# Mutating a nanobody against a PilZ domain-containing protein

Target, a PilZ domain-containing protein: MIEKRAAQRHRVFKGGTITFESSGISCTVRNMSAGGAAIDLDTPVTLPQSFTLSIARDDFVRNCRTVWRSDKRVGLAFVQ

Starting nanobody (VHH): QVQLVESGGGLVQVGGSLRLSCVVSGSTFRGSFVGWYRQAPGKRREMVADILSSSLTNYAGSVKGRFTISRDNAKKTSYLQMNNVKPEDTGVYYCRLDNYGGYWGQGTQVTVSS

Folding the sequences together gives this model.
């Protein structure tokens, strides 16, 4: 999901991990804000509605929900 | 428990500079976005900048190239360097920590005079 206001998101290419059902899957974070992110999955996998995104280098761990998906690219929102 | 204390606001001339600080206590700081938002009279509070790490920052288009956000995890502090300020930068500046629900400071007034 891309913010449509005049704000510009900085593109990032950070390695991340999606975790659900005791499984971990590598992903690439393409952009990210306090409210959400767009990621690319490294493998073609079906994601549940809820999962965790972690970025180990930044000690970032947040619960997420899928907002949209197109092929390997997933837009997600961080939840409480 | 969680407190965010902004400082550094005040009166600044058009084209001048100001540095805002936000000290966080009572919460884990590293691993959470910290950001600056502002609200001018009659307008909605808007994002100015936020930062997770030195390699992951976001800026509102209206401030990009003029404002710089940074953080010092050891001091649990975020900074907003405001350069080449304009009249439209006038407003109350709020610090926000996005740590499972978000926390706000009380705000610091910035007034840009011509």
């Amino acid at each position: 999901m891309i913010e449509k206001r005049a704000a510009q998101r900085h593109r990032v290419f950070k390695g991340g991990t999606i975790t659900f059902e005791s499984s971990g899957i590598s992903c690439t974070v393409r952009n990210m804000s306090a409210g959400g992110a767009a990621i690319d999955l490294d493998t073609p996998v079906t994601l549940p509605q809820s999962f965790t995104l972690s970025i180990a280098r930044d000690d970032f761990v947040r619960n997420c929900r899928t907002v949209w998906r197109s092929d390997k690219r997933v837009g997600l929102a961080f939840v409480q | 428990q969680v407190q965010l204390v902004e400082s550094g606001g005040g009166l600044v001339q058009v084209g001048g500079s100001l540095r805002l600080s936000c000290v966080v206590s009572g919460s884990t700081f590293r691993g959470s976005f910290v950001g600056w938002y502002r609200q001018a009279p009659g307008k909605r509070r808007e994002m100015v900048a936020d930062i997770l790490s030195s390699s992951l920052t976001n800026y509102a288009g209206s401030v990009k190239g003029r404002f710089t956000i940074s953080r010092d995890n050891a001091k649990k502090t975020s900074y907003l360097q405001m350069n080449n300020v304009k009249p439209e930068d006038t407003g109350v500046y709020y610090c926000r920590l996005d740590n499972y629900g978000g926390y706000w400071g009380q705000g610091t007034q910035v007034t840009v005079s011509s």

Residues are numbered sequentially along each chain, not by an antibody scheme. All structures and binding effects described here were computed, and none was measured.

In the starting model, the nanobody covered a hydrophobic patch formed by target Met32, Ala34 and Phe60, bordered by the charged Lys14, Asp58, Asp59 and Arg62. Binder Phe33 in CDR1 and Leu52 in CDR2 lay on this patch, while CDR1 and CDR3 both hydrogen-bonded to target Arg62. Each round was built on and compared with the reference, the best design up to that point.

## Round 1: N58S

Binder Asn58, in CDR2, hydrogen-bonded to the backbone of target Met32. Shortening it to serine was predicted to be harmful, and the starting design remained the reference. The nanobody moved, with Ser58 bonding to the backbone of target Gln8 and both Ser58 and binder Thr57 forming backbone hydrogen bonds with target His10. In this background, the new bonds apparently did not make up for the lost link to target Met32.

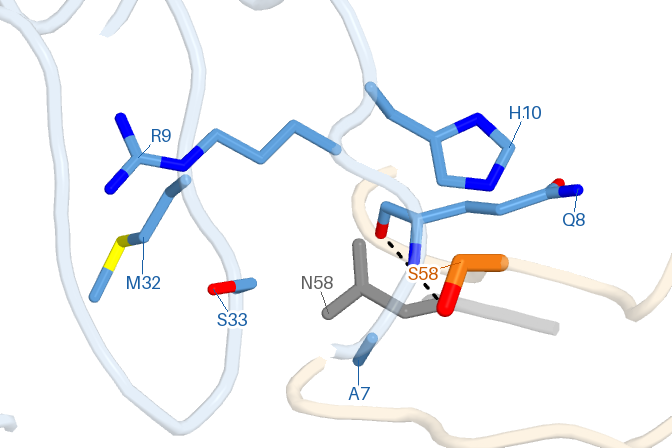
N58S near target Gln8, His10 and Met32, with the old side chain in gray, the new one in orange and target residues in blue. Here and below, any dashes link polar atoms that lie close in one sampled model; some don't hold up in repeat predictions, and the text doesn't count them.

## Round 2: G31Q

Binder Gly31, in CDR1, bonded through its backbone to target Arg62. Glutamine here was predicted to be very harmful. The variant could not be placed reliably on the target, possibly because the loop had no room for a side chain at this point.

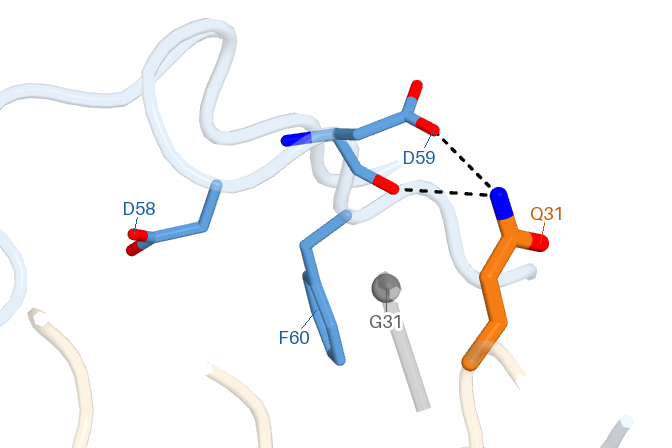
G31Q beside target Asp58, Asp59 and Phe60.

## Round 3: R30W

Binder Arg30, in CDR1, formed a salt bridge with target Asp59 and a hydrogen bond to the backbone of target Arg57. The prediction for tryptophan was strongly harmful, with no dependable binding geometry. A bulky, largely nonpolar ring was probably a poor partner for this acidic edge of the site.

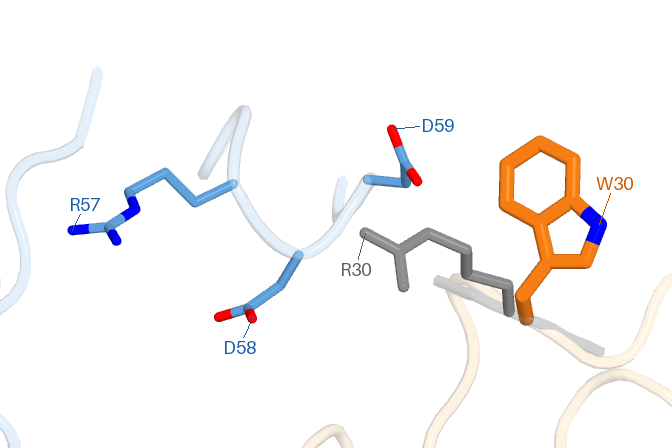
R30W with target Arg57, Asp58 and Asp59.

## Round 4: S32F

Binder Ser32, in CDR1, hydrogen-bonded to target Arg62. Its replacement by phenylalanine was predicted to be harmful. The ring found no lasting partner, and binder Asp98 also lost its backbone bond to target Arg62, although binder Ser53 gained a bond to target Lys14. The larger residue seemed to disturb the polar network around the arginine.

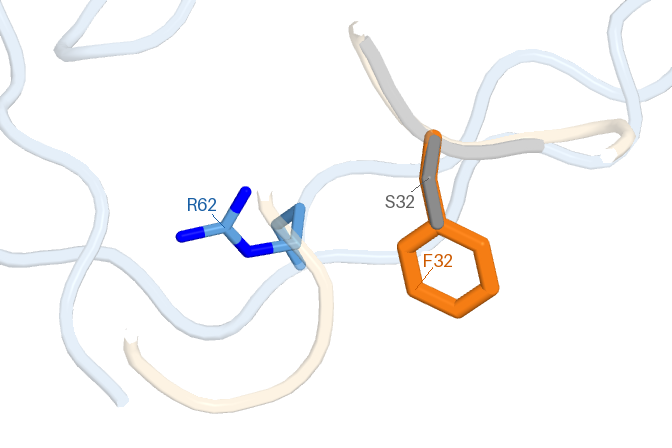
S32F next to target Arg62.

## Round 5: S55V

The hydroxyl of binder Ser55, in CDR2, was within hydrogen-bonding reach of target Lys14. Valine was predicted to be harmful. It made no consistent contact with the target, so the likely cost was a polar interaction given up with no hydrophobic contact in return.

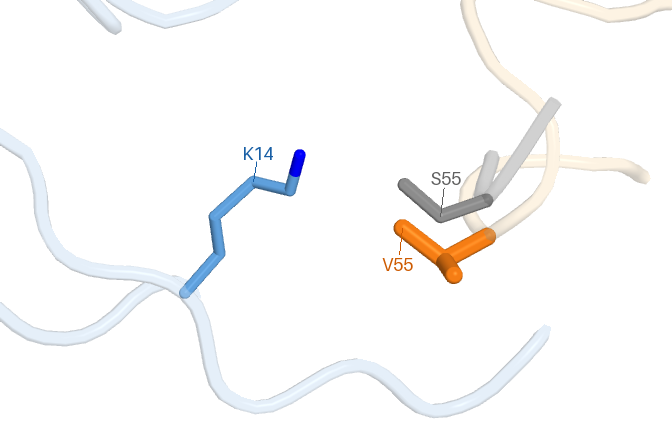
S55V next to target Lys14.

## Round 6: G31A

This mutation added only a methyl group to binder Gly31, the backbone partner of target Arg62. It was predicted to be severely harmful and left the nanobody's placement uncertain. Since alanine fared like glutamine, the position probably needed either the tight approach or the unusual backbone angles that glycine allows.

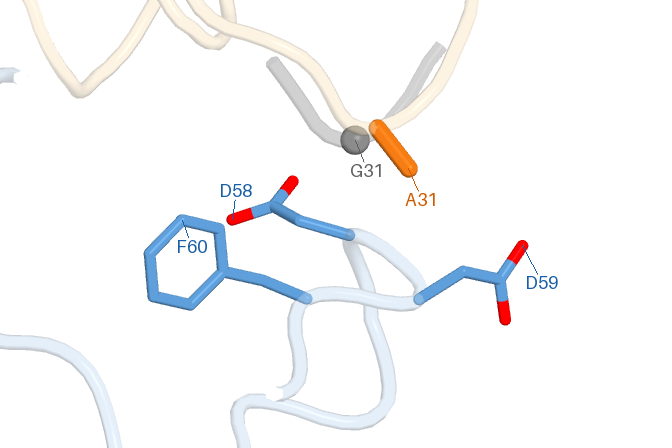
G31A beside target Asp58, Asp59 and Phe60.

## Round 7: S53L

Binder Ser53, in CDR2, only grazed target Lys14 and Asp58. Leucine was predicted to be helpful, and this variant became the reference.

Leu53 nestled against target Met32, Phe60, Lys14 and Asp58, and the nanobody settled into a new position. Binder Phe33 left target Ser33 and reached Phe78, binder Leu52 moved from target Asp58 toward Ser33 and Ala34, and binder Ser32 lost its bond to target Arg62. Leucine likely filled a hydrophobic hollow that serine had left empty, and this outweighed the lost bond.

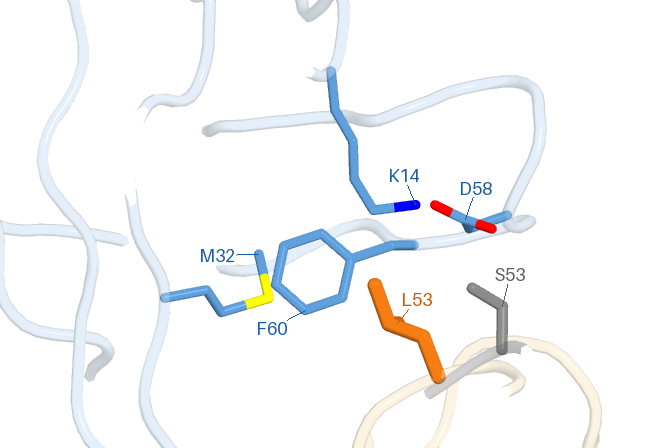
S53L among target Lys14, Met32, Asp58 and Phe60.

## Round 8: L56D

In the new reference, binder Leu56 of CDR2 rested on target His10 and Val12. Aspartate was predicted to be highly harmful, and no credible complex emerged. A carboxylate is costly to remove from water and probably could not replace leucine against the nonpolar valine.

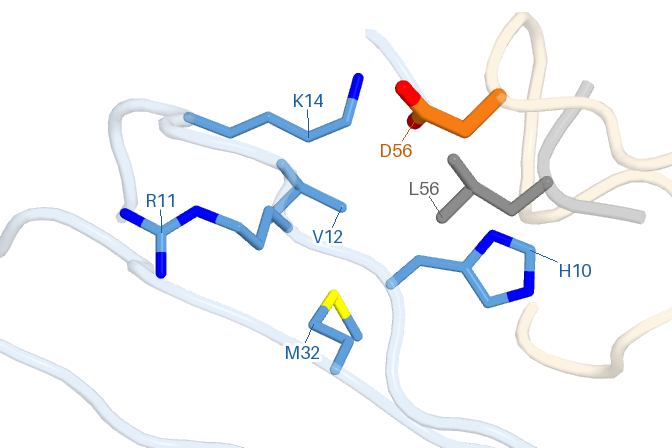
L56D near target His10, Val12, Lys14 and Met32.

## Round 9: T57S/D98Y

Binder Thr57, in CDR2, lightly brushed target His10, while binder Asp98, in CDR3, made a backbone hydrogen bond to target Arg62. Together the mutations were predicted to be very harmful, yielding no trustworthy arrangement of the chains. Tyrosine was the larger chemical change and may have crowded CDR3, but neither mutation was tested alone.

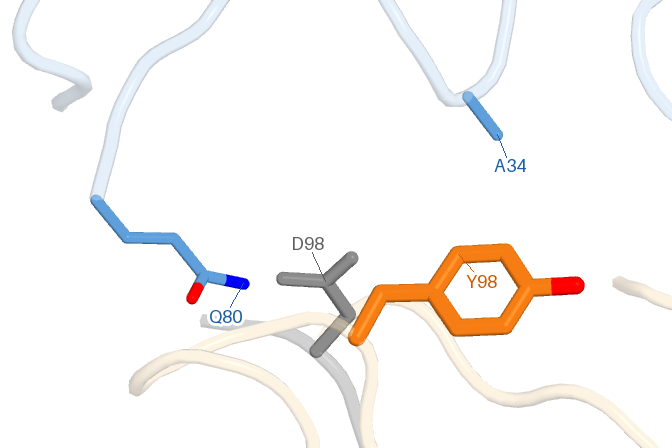
D98Y near target Ala34 and Gln80, with the variant superimposed on the earlier design's pose.

## Round 10: L53W

Binder Leu53 occupied the space between target Lys14, Met32, Asp58 and Phe60. Enlarging it to tryptophan was predicted to be strongly harmful. The variant had no well-defined position on the target, suggesting that the hollow was too small for an indole ring.

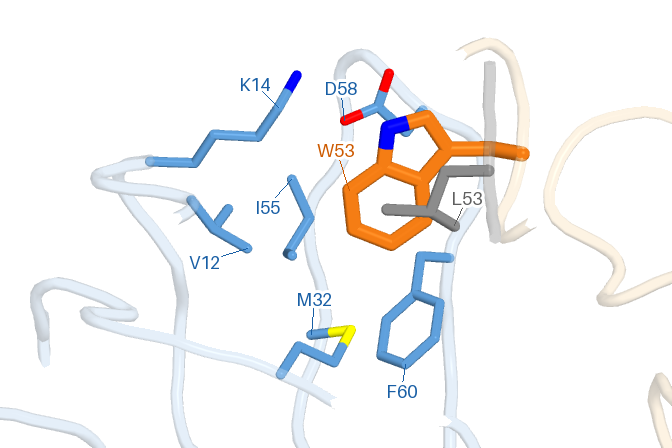
L53W among target Lys14, Met32, Ile55, Asp58 and Phe60.

## Round 11: L53N

Asparagine, similar in size but polar, replaced binder Leu53 against target Met32 and Phe60. This was predicted to be very harmful. Asn53 hydrogen-bonded to target Asp58 but gave up the hydrophobic contacts. The interface slid back toward its starting arrangement, with binder Ser32 regaining target Arg62 and binder Phe33 losing target Phe78. Nonpolar character therefore seemed to matter as well as size.

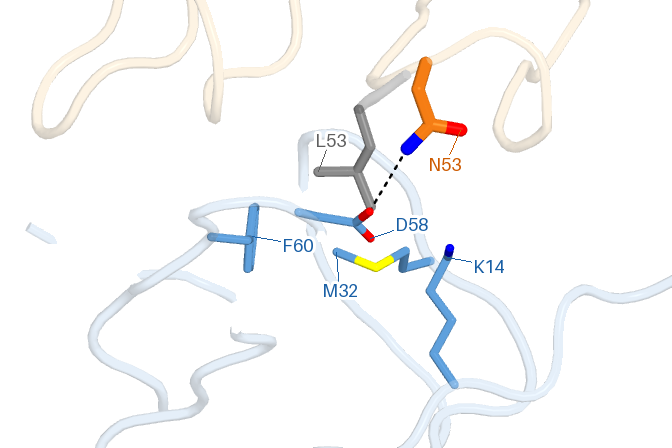
L53N among target Lys14, Met32, Asp58 and Phe60.

## Round 12: R30W/D50Y

Binder Arg30 still engaged target Asp59 and the Arg57 backbone, and binder Asp50, in CDR2, made only marginal contact with target Ala34. The pair was predicted to be severely harmful, and the binding mode was unresolved. R30W alone had done similar damage in the starting design, so it may have been sufficient here; the effect of D50Y remained unknown.

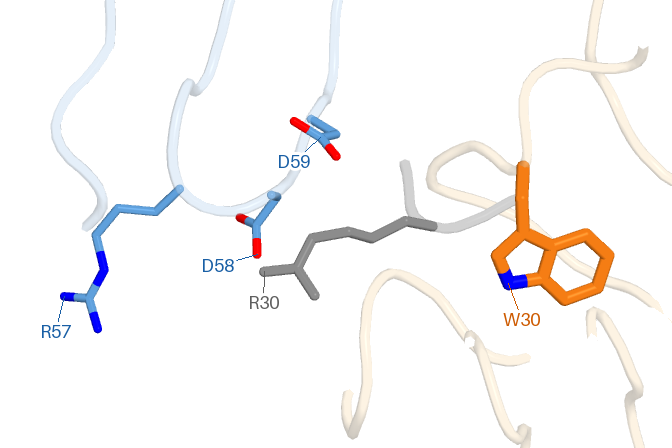
R30W near target Arg57, Asp58 and Asp59, with the variant overlaid on the earlier design's pose.

## Round 13: R30S/N58S

Binder Arg30 held its salt bridge to target Asp59, whereas binder Asn58 now only skimmed target Arg5, Gln8 and His10. The two serines together were predicted to be helpful, and the reference became R30S/S53L/N58S.

Ser30 kept a hydrogen bond to target Asp59, showing that the salt bridge was dispensable in this model. Ser58 lay against target Gln8 and hydrogen-bonded to it and to His10. Unlike in round 1, Asn58 had no bond to target Met32 to lose, which may explain the different result. The gain could not be assigned to either mutation alone.

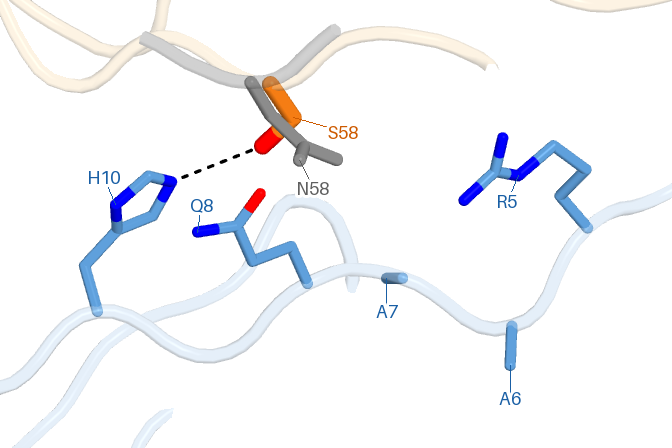
N58S beside target Arg5, Gln8 and His10.

## Round 14: L53S

This mutation restored the original serine in place of binder Leu53, which still contacted target Lys14, Met32, Asp58 and Phe60. The reversion was predicted to be highly harmful. Although the starting design had docked with Ser53, this variant found no convincing fit. With Arg30 and Asn58 replaced, the binder apparently relied more heavily on the leucine.

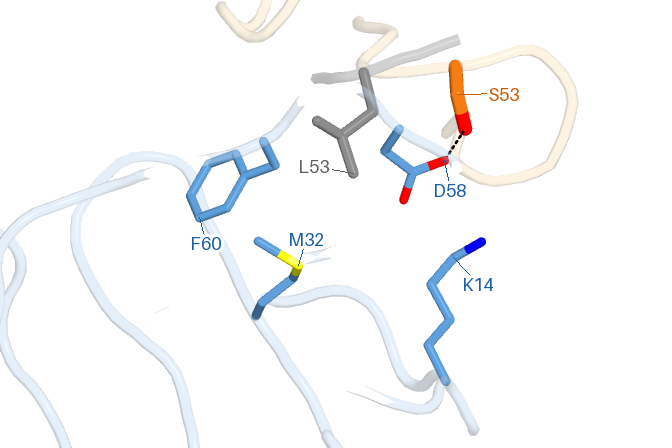
L53S among target Lys14, Met32, Asp58 and Phe60.

## Round 15: L52D

Binder Leu52, in CDR2, lay against target Ser33 and Ala34. Aspartate was predicted to be very harmful and produced no reliable model of the complex. It probably put a charge without a partner into the largely nonpolar center of the interface.

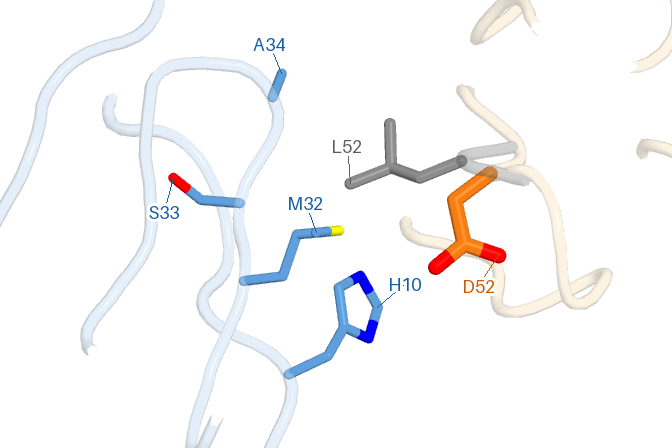
L52D near target His10, Met32, Ser33 and Ala34, with the variant superimposed on the earlier design's pose.

## Round 16: L52Y

Tyrosine replaced the same binder Leu52 over target Ser33 and Ala34. It was predicted to be harmful, though less so than aspartate, and the reference was retained.

Tyr52 contacted target Met32, Asp58 and Phe60 and hydrogen-bonded to Asp58, reorienting the nanobody. Binder Phe33, Asp98 and Tyr100 gained contacts with target Ser33, Ala34 and Val61, respectively. However, binder Phe33 lost target Phe60 and Phe78, and binder Leu53 lost target Met32. The ring seemed to compete with its neighbors for the same hydrophobic surface.

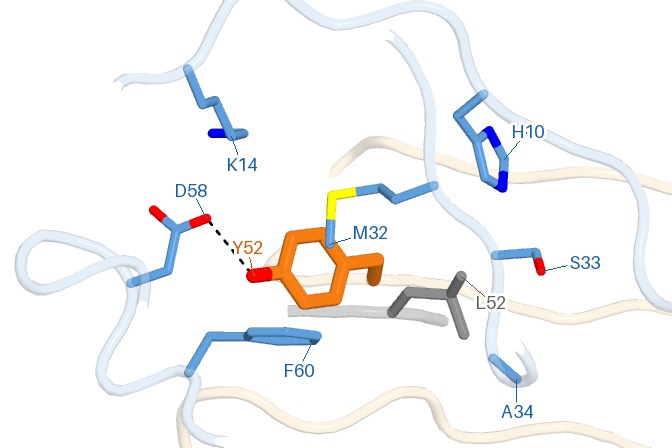
L52Y near target Met32, Ser33, Ala34, Asp58 and Phe60.

## Final design

The best design was R30S/S53L/N58S, from round 13: QVQLVESGGGLVQVGGSLRLSCVVSGSTFSGSFVGWYRQAPGKRREMVADILLSSLTSYAGSVKGRFTISRDNAKKTSYLQMNNVKPEDTGVYYCRLDNYGGYWGQGTQVTVSS

It was predicted to be a large improvement on the starting nanobody, although the modelled interface carried only moderate confidence.

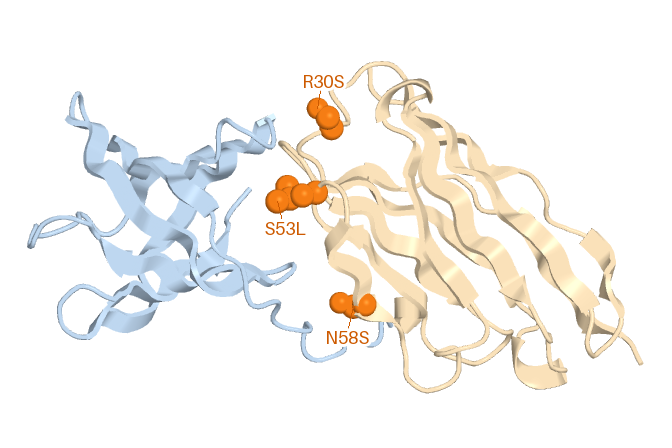
The final complex, with the target in pale blue, the binder in pale orange and the side chains that differ from the start as orange spheres.

## What the predictions favor at this site

The predictions favor a closely fitted hydrophobic center. Binder Phe33, which was never mutated, covered target Met32, Ala34, Phe60 and Phe78. Beside it, binder position 53 was best served by leucine, between target Lys14, Met32, Asp58 and Phe60. Leucine was also preferred at binder position 52, over target Ser33 and Ala34, and at 56, against target His10 and Val12.

Around the rim, the models favor small or polar residues. Target Arg62 was held by the backbones of binder Gly31, Asp98 and Asn99, and glycine was the only tested residue tolerated at 31. Serines at binder positions 30 and 58, introduced together alongside Leu53, bonded to target Asp59 and to Gln8 and His10, respectively. In the starting design, serine was also preferred to phenylalanine at 32 and to valine at 55.

The predictions argue against any side chain at binder position 31, acidic residues at 52 or 56, polar residues at 53, and large aromatics at 30, 32, 52 or 53. New hydrogen bonds did not compensate for disrupting the hydrophobic center.